The binder in these designs covered a helical patch on a DUF2703 domain-containing protein from Chloroflexota, where aromatic and aliphatic side chains lay between acidic residues, and reached onto the neighbouring loops.

Target sequence: MAELKIELLYFEDCPHWVYGLENLNSALKDEGLHDVDVQLVLINNEEDARKEKFLGSPSFHFNGEDLWPEERTSFQIACRVYHTEDGLQGYPSVDMLREQIRAIILQS

Starting nanobody (VHH) sequence: EVQLVESGGGLVQPGRSLTLSCAASGFTSDNVVMGWYRQAPGKQRELVAAIVNELTVYADSVKGRFTISRDNAKNSIYLQMNSLRPEDTALYYCAANGSDDFGWYWGQGTQVTVSS

Numbering is sequential along each chain rather than by an antibody scheme. At the start, the binder's CDR1 loop lay on target V18 and Y19, CDR2 on W17, V18, L21 and E22, and CDR3 on E12, P15, H16 and Y19. Its framework touched target E12, W17 and N44. All structures and binding effects described here were computed, not measured. Each step was compared with the baseline, the best design up to that point.

## Step 1: N97→M + D101→H

In CDR3, N97 packed against target P15 and hydrogen-bonded to Y19, while D101 made a backbone hydrogen bond with target H16. Predicted binding was greatly reduced, and the variant could not be placed reliably. Losing the small polar amide at 97 may have mattered, although the substitutions were not separated.

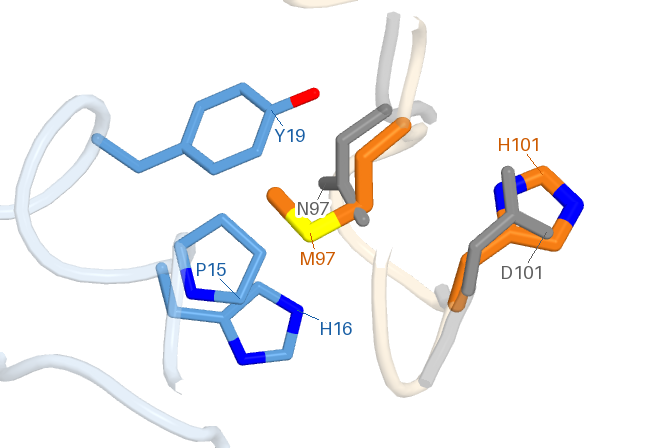
N97→M + D101→H near target P15, H16 and Y19, with old side chains gray, new ones orange and target residues blue. Here and below, any dashes link polar atoms that lie close in one sampled model; the discussion ignores those that don't recur across predictions.

## Step 2: G98→Y

The neighbouring CDR3 residue, G98, only grazed target Y19. Tyrosine was predicted to impair binding. No dependable complex emerged; perhaps the loop could not accommodate a ring here.

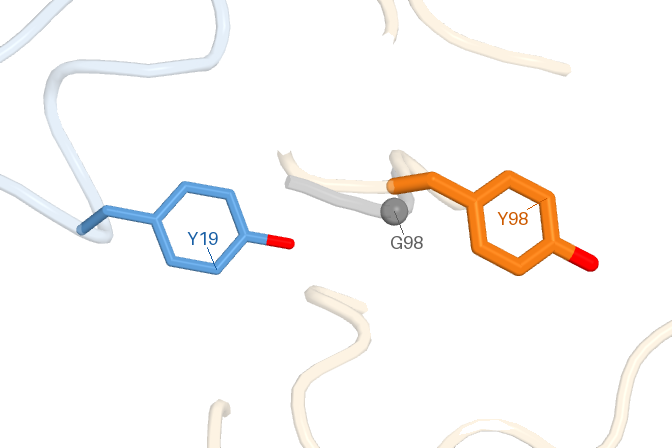
G98→Y beside target Y19.

## Step 3: N53→D + G98→S

N53 in CDR2 touched and hydrogen-bonded to target E22, and binder G98 lay at the edge of target Y19. The pair was inferior by the score, with an uncertain binding mode. Aspartate would replace a hydrogen-bond donor with a negative charge beside a glutamate, a plausible cost, though serine may have contributed.

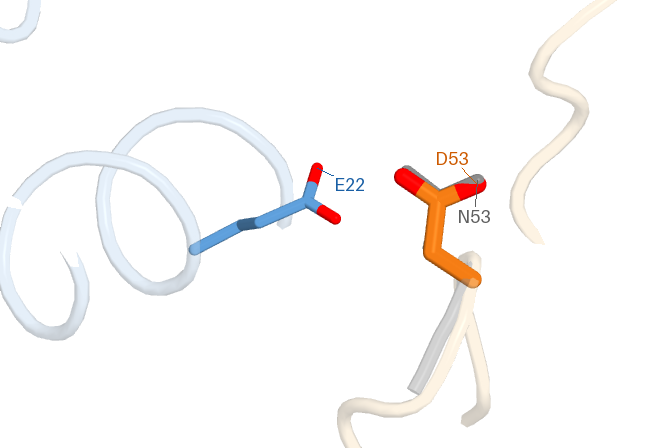
N53→D beside target E22.

## Step 4: G98→W + D101→Q

Binder G98 had little contact with target Y19, and binder D101 had its backbone bond with target H16. Together the substitutions were predicted to be harmful. The new contacts were unresolved, but the result echoed the earlier aromatic at 98.

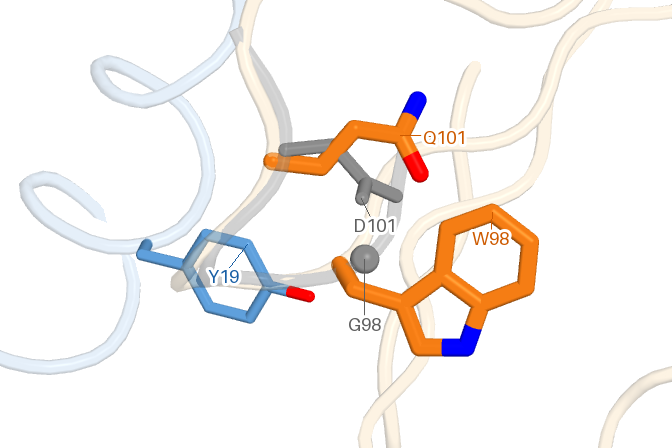
G98→W + D101→Q with target Y19.

## Step 5: S99→D

S99 in CDR3 rested on target Y19 and made backbone hydrogen bonds with it and H16. Predicted binding was improved, and D99 entered the baseline. Aspartate kept the Y19 contacts and lost the H16 bond, but now packed against and hydrogen-bonded to target Y91. A carboxylate is a good acceptor for a tyrosine hydroxyl, which probably contributed to the gain.

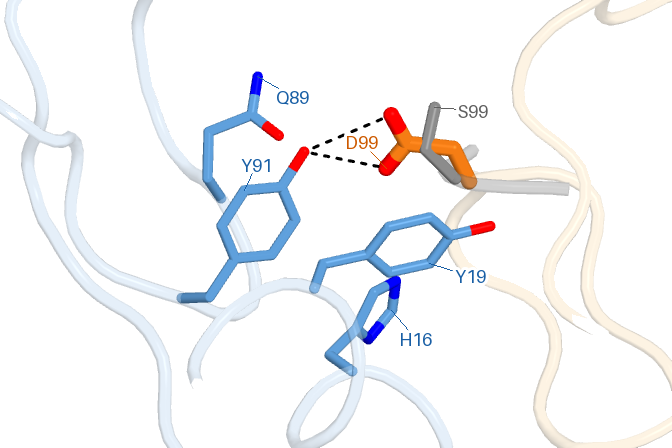
S99→D among target H16, Y19, Q89 and Y91.

## Step 6: F102→W

F102 in CDR3 merely brushed target P15 and H16. With tryptophan, predicted binding was essentially unchanged, so the baseline kept phenylalanine. The larger ring lay against target H16, C79, V81, Q89 and G90, and binder D99 gained a backbone bond with H16. A wider footprint thus brought no computed benefit.

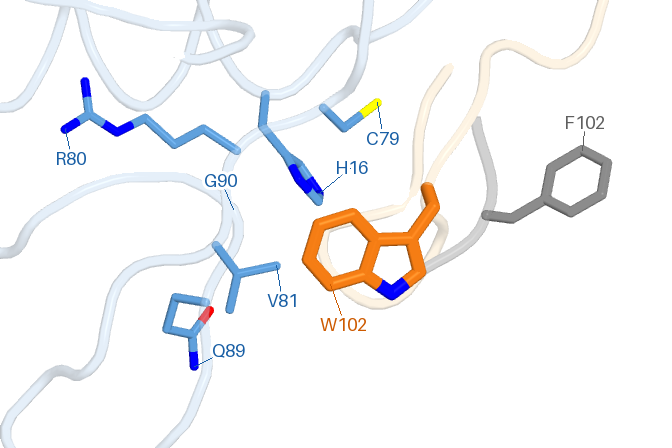
F102→W with target H16, C79, R80, V81, Q89 and G90.

## Step 7: D99→I

Binder D99 bridged target Y19 and Y91. Isoleucine was predicted to impair binding severely, and left no trustworthy pose. Its branched, nonpolar side chain cannot hydrogen-bond to Y91, which may be part of the reason.

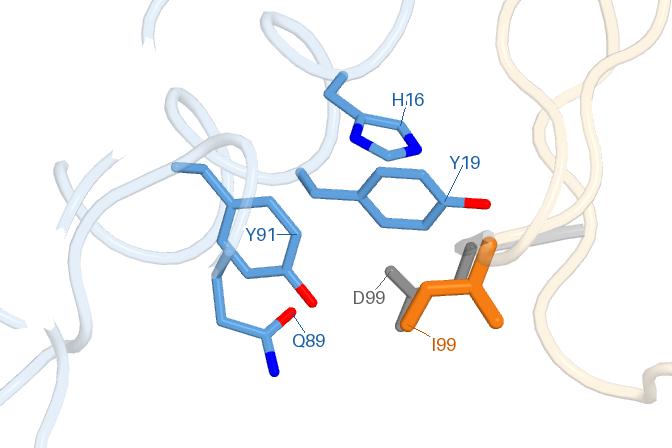
D99→I among target H16, Y19, Q89 and Y91.

## Step 8: F102→N + W104→F

Binder F102 was marginal to the interface, whereas W104, also in CDR3, packed against target D13, P15 and V18 and hydrogen-bonded to the E12 backbone. This variant was far inferior by the score, and its placement was unclear. Phenylalanine lacks tryptophan's ring NH and some of its surface, making position 104 the likelier cause.

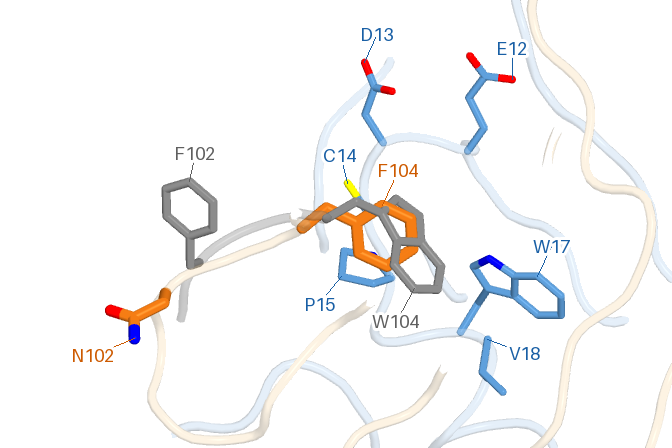
F102→N + W104→F laid onto the earlier design's pose, with target E12, D13, C14, P15, W17 and V18.

## Step 9: N97→F

Binder N97 sat against target P15 and bonded to Y19. A large reduction in predicted binding followed the substitution. No reliable structure was obtained, but, as with methionine, a bigger nonpolar group probably suited this hydrogen-bonding site poorly.

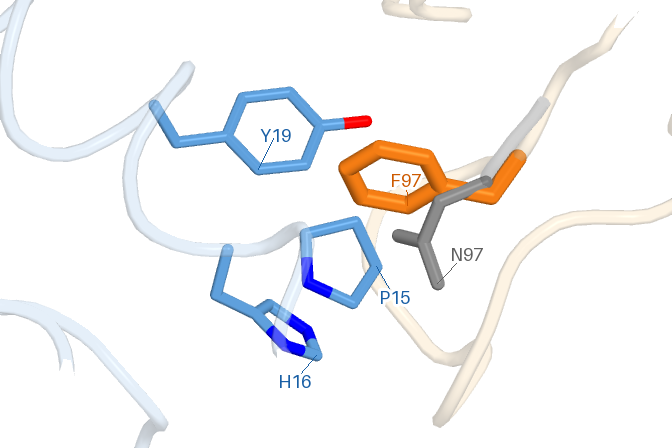
N97→F near target P15, H16 and Y19.

## Step 10: V57→M + D100→Y

V57 in CDR2 leaned on target W17, and D100 in CDR3 made a backbone hydrogen bond with target H16 in this baseline. The combination was predicted to be very harmful. Without a credible pose, the contacts could not show which substitution was responsible.

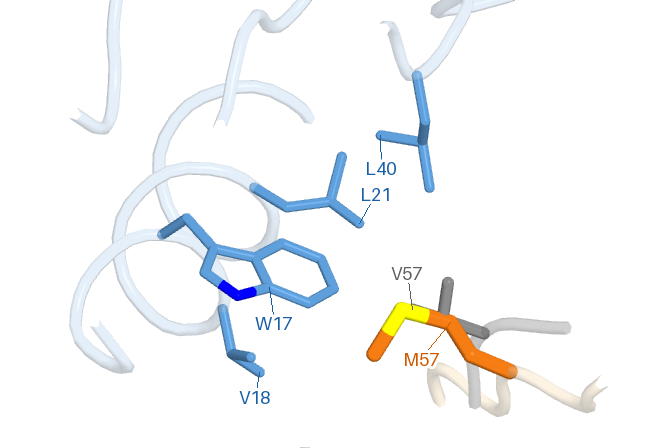
V57→M near target W17, V18, L21 and L40.

## Step 11: G98→K

Binder G98 still only skimmed target Y19. Lysine reduced predicted binding. It found no stable partner, while binder N31 lost its packing on target Y19, binder Y37 its packing on target E12, and binder N97 a hydrogen bond to Y19. The long, positive side chain appeared to unsettle contacts beyond its own position.

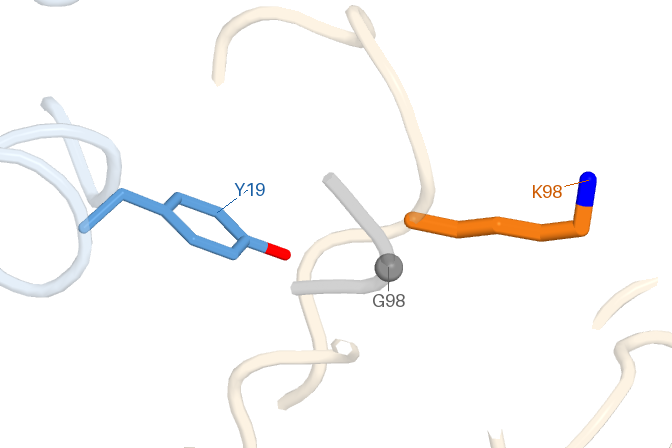
G98→K beside target Y19.

## Step 12: V52→L + G98→E

V52 in CDR2 packed against target V18, Y19 and E22, while binder G98 scarcely reached Y19. The pair was superior by the score, and both substitutions joined D99 in the baseline. Each new residue touched the same partners as before, so the contacts did not explain the gain. Leucine may have filled its space better, or glutamate may have suited the loop; neither was tested alone.

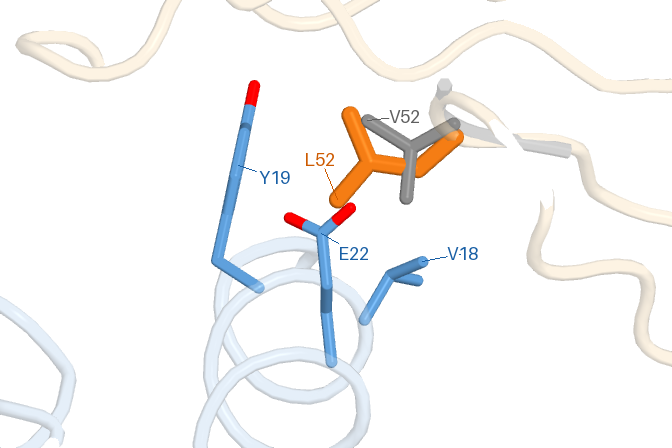
V52→L against target V18, Y19 and E22.

## Step 13: F102→N

Binder F102 now made glancing contact with target D13, P15 and H16. Asparagine was predicted to improve binding and was carried forward. It had no persistent target contact, so any benefit was presumably indirect, perhaps through the loop's shape. The result also pointed to W104→F as the liability in step 8, although the baseline had since changed.

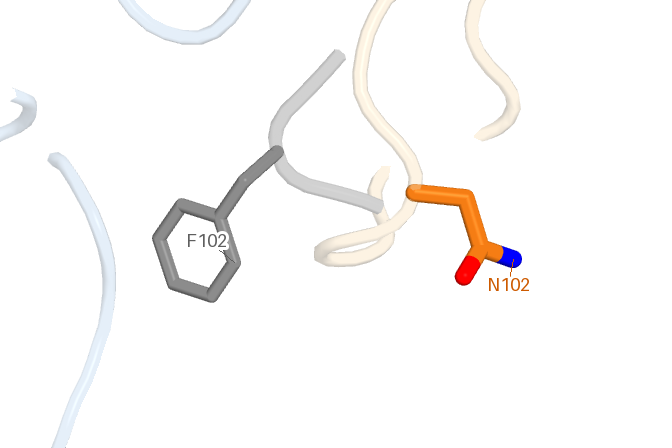
F102→N with the old binder laid onto the new pose and no target residue near enough to draw.

## Step 14: D99→H + W104→V

Binder D99 engaged target Y19 and Y91, and binder W104 engaged target E12, D13, P15 and V18. Predicted binding was sharply reduced, and the complex could not be modelled with confidence. Valine offers neither the indole's breadth nor its hydrogen bond, but histidine may have shared the blame.

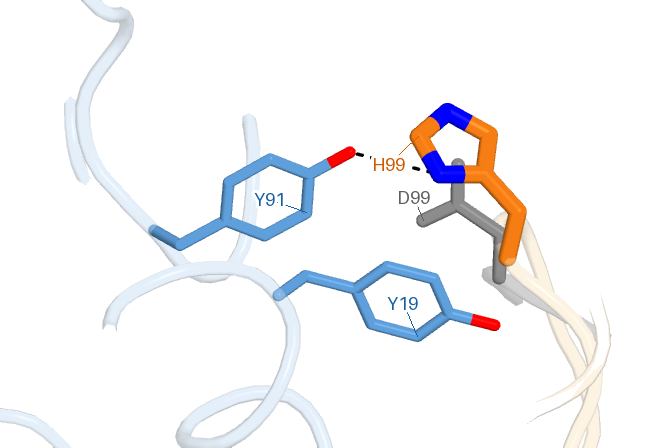
D99→H near target Y19 and Y91.

## Step 15: D99→S

This substitution restored the starting residue where binder D99 contacted target Y19 and Y91. It was predicted to be strongly harmful. Serine retained Y19 and regained a backbone bond with target H16, but lost Y91, while another backbone bond with H16 shifted from binder D100 to D101. Mirroring step 5, this suggested that reaching Y91 was worth more than the bond from 99 to H16.

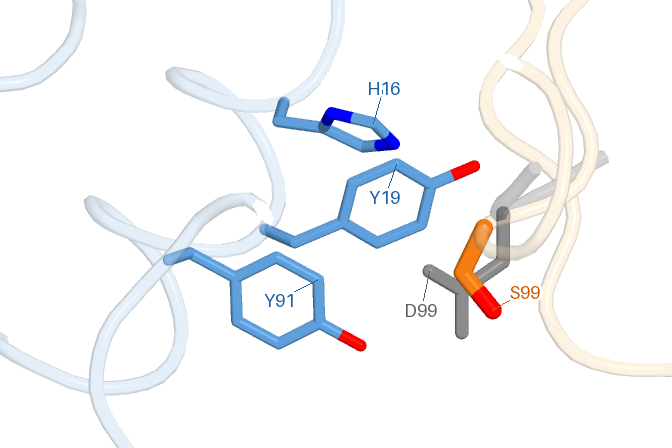
D99→S with target H16, Y19 and Y91.

## Step 16: V57→M

Binder V57, resting on target W17, was this time changed alone. Methionine was far inferior by the score and gave no convincing pose. It was therefore damaging even without D100→Y, possibly because a compact valine fitted beside the target's indole better than a long, flexible chain.

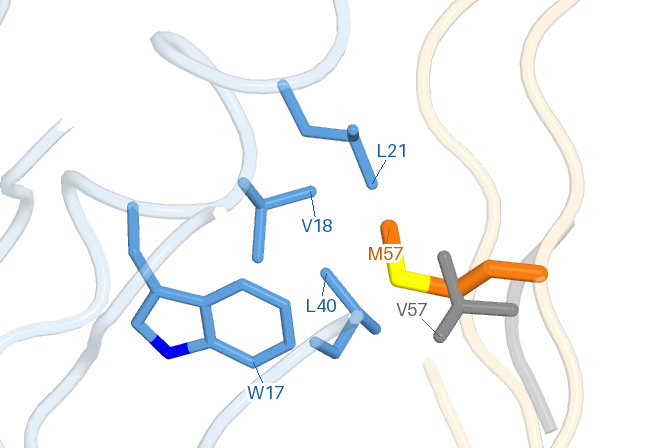
V57→M among target W17, V18, L21 and L40.

## Step 17: D99→H + G103→V

Binder D99 spanned target Y19 and Y91, and G103 in CDR3 lightly touched target D13 and P15. The pair was predicted to impair binding. Histidine preserved the tyrosine contacts, including the Y91 hydrogen bond, and added a backbone bond with target H16; valine remained peripheral. Binder R45 gained salt bridges with target E12 and D13, and an H16 backbone bond moved from binder D100 to D101. However, backbone bonds were lost between binder V33 and target Y19, and between binder L47 and target E12. These changes suggested a less favorable seating of the binder, which could not be assigned to either substitution.

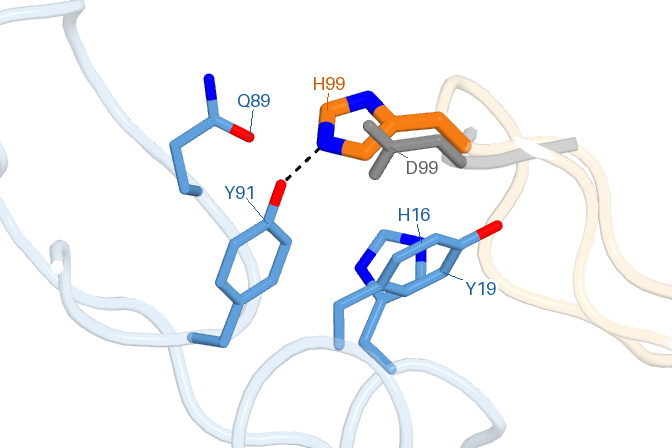
D99→H among target H16, Y19, Q89 and Y91.

## The resulting design and the target's preferences

The best design was the baseline set in step 13, carrying V52→L + G98→E + S99→D + F102→N. It was far superior to the start by the score, and its interface was predicted with confidence.

Final sequence: EVQLVESGGGLVQPGRSLTLSCAASGFTSDNVVMGWYRQAPGKQRELVAAILNELTVYADSVKGRFTISRDNAKNSIYLQMNSLRPEDTALYYCAANEDDDNGWYWGQGTQVTVSS

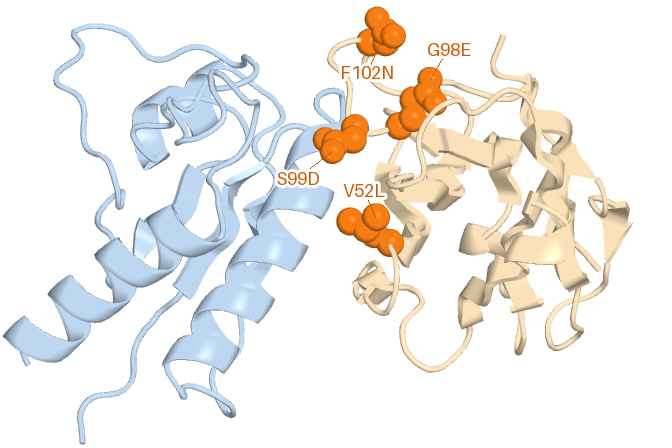
The whole final complex, with the target pale blue, the binder pale orange and side chains that differ from the start as orange spheres.

The predictions favored a binder that surrounded target Y19, using N31 and V33 from CDR1 and compact polar residues from CDR3: asparagine at 97 and, most clearly, aspartate at 99, which also reached target Y91. They favored keeping tryptophan at 104, over target P15 and bonded to the E12 backbone, and valine at 57, against target W17. Binder L52 and L55 supplied aliphatic packing along the helix, with neutral N53 bonding to target E22.

At the margins, the predictions preferred asparagine to phenylalanine at binder position 102, and accepted glutamate at 98 in the company of L52. They argued against aromatics or lysine at 98, large nonpolar residues at 97, serine or isoleucine at 99, and methionine at 57. On the weaker evidence of paired substitutions, they also disfavored an acid at 53, histidine at 99 and a smaller side chain at 104.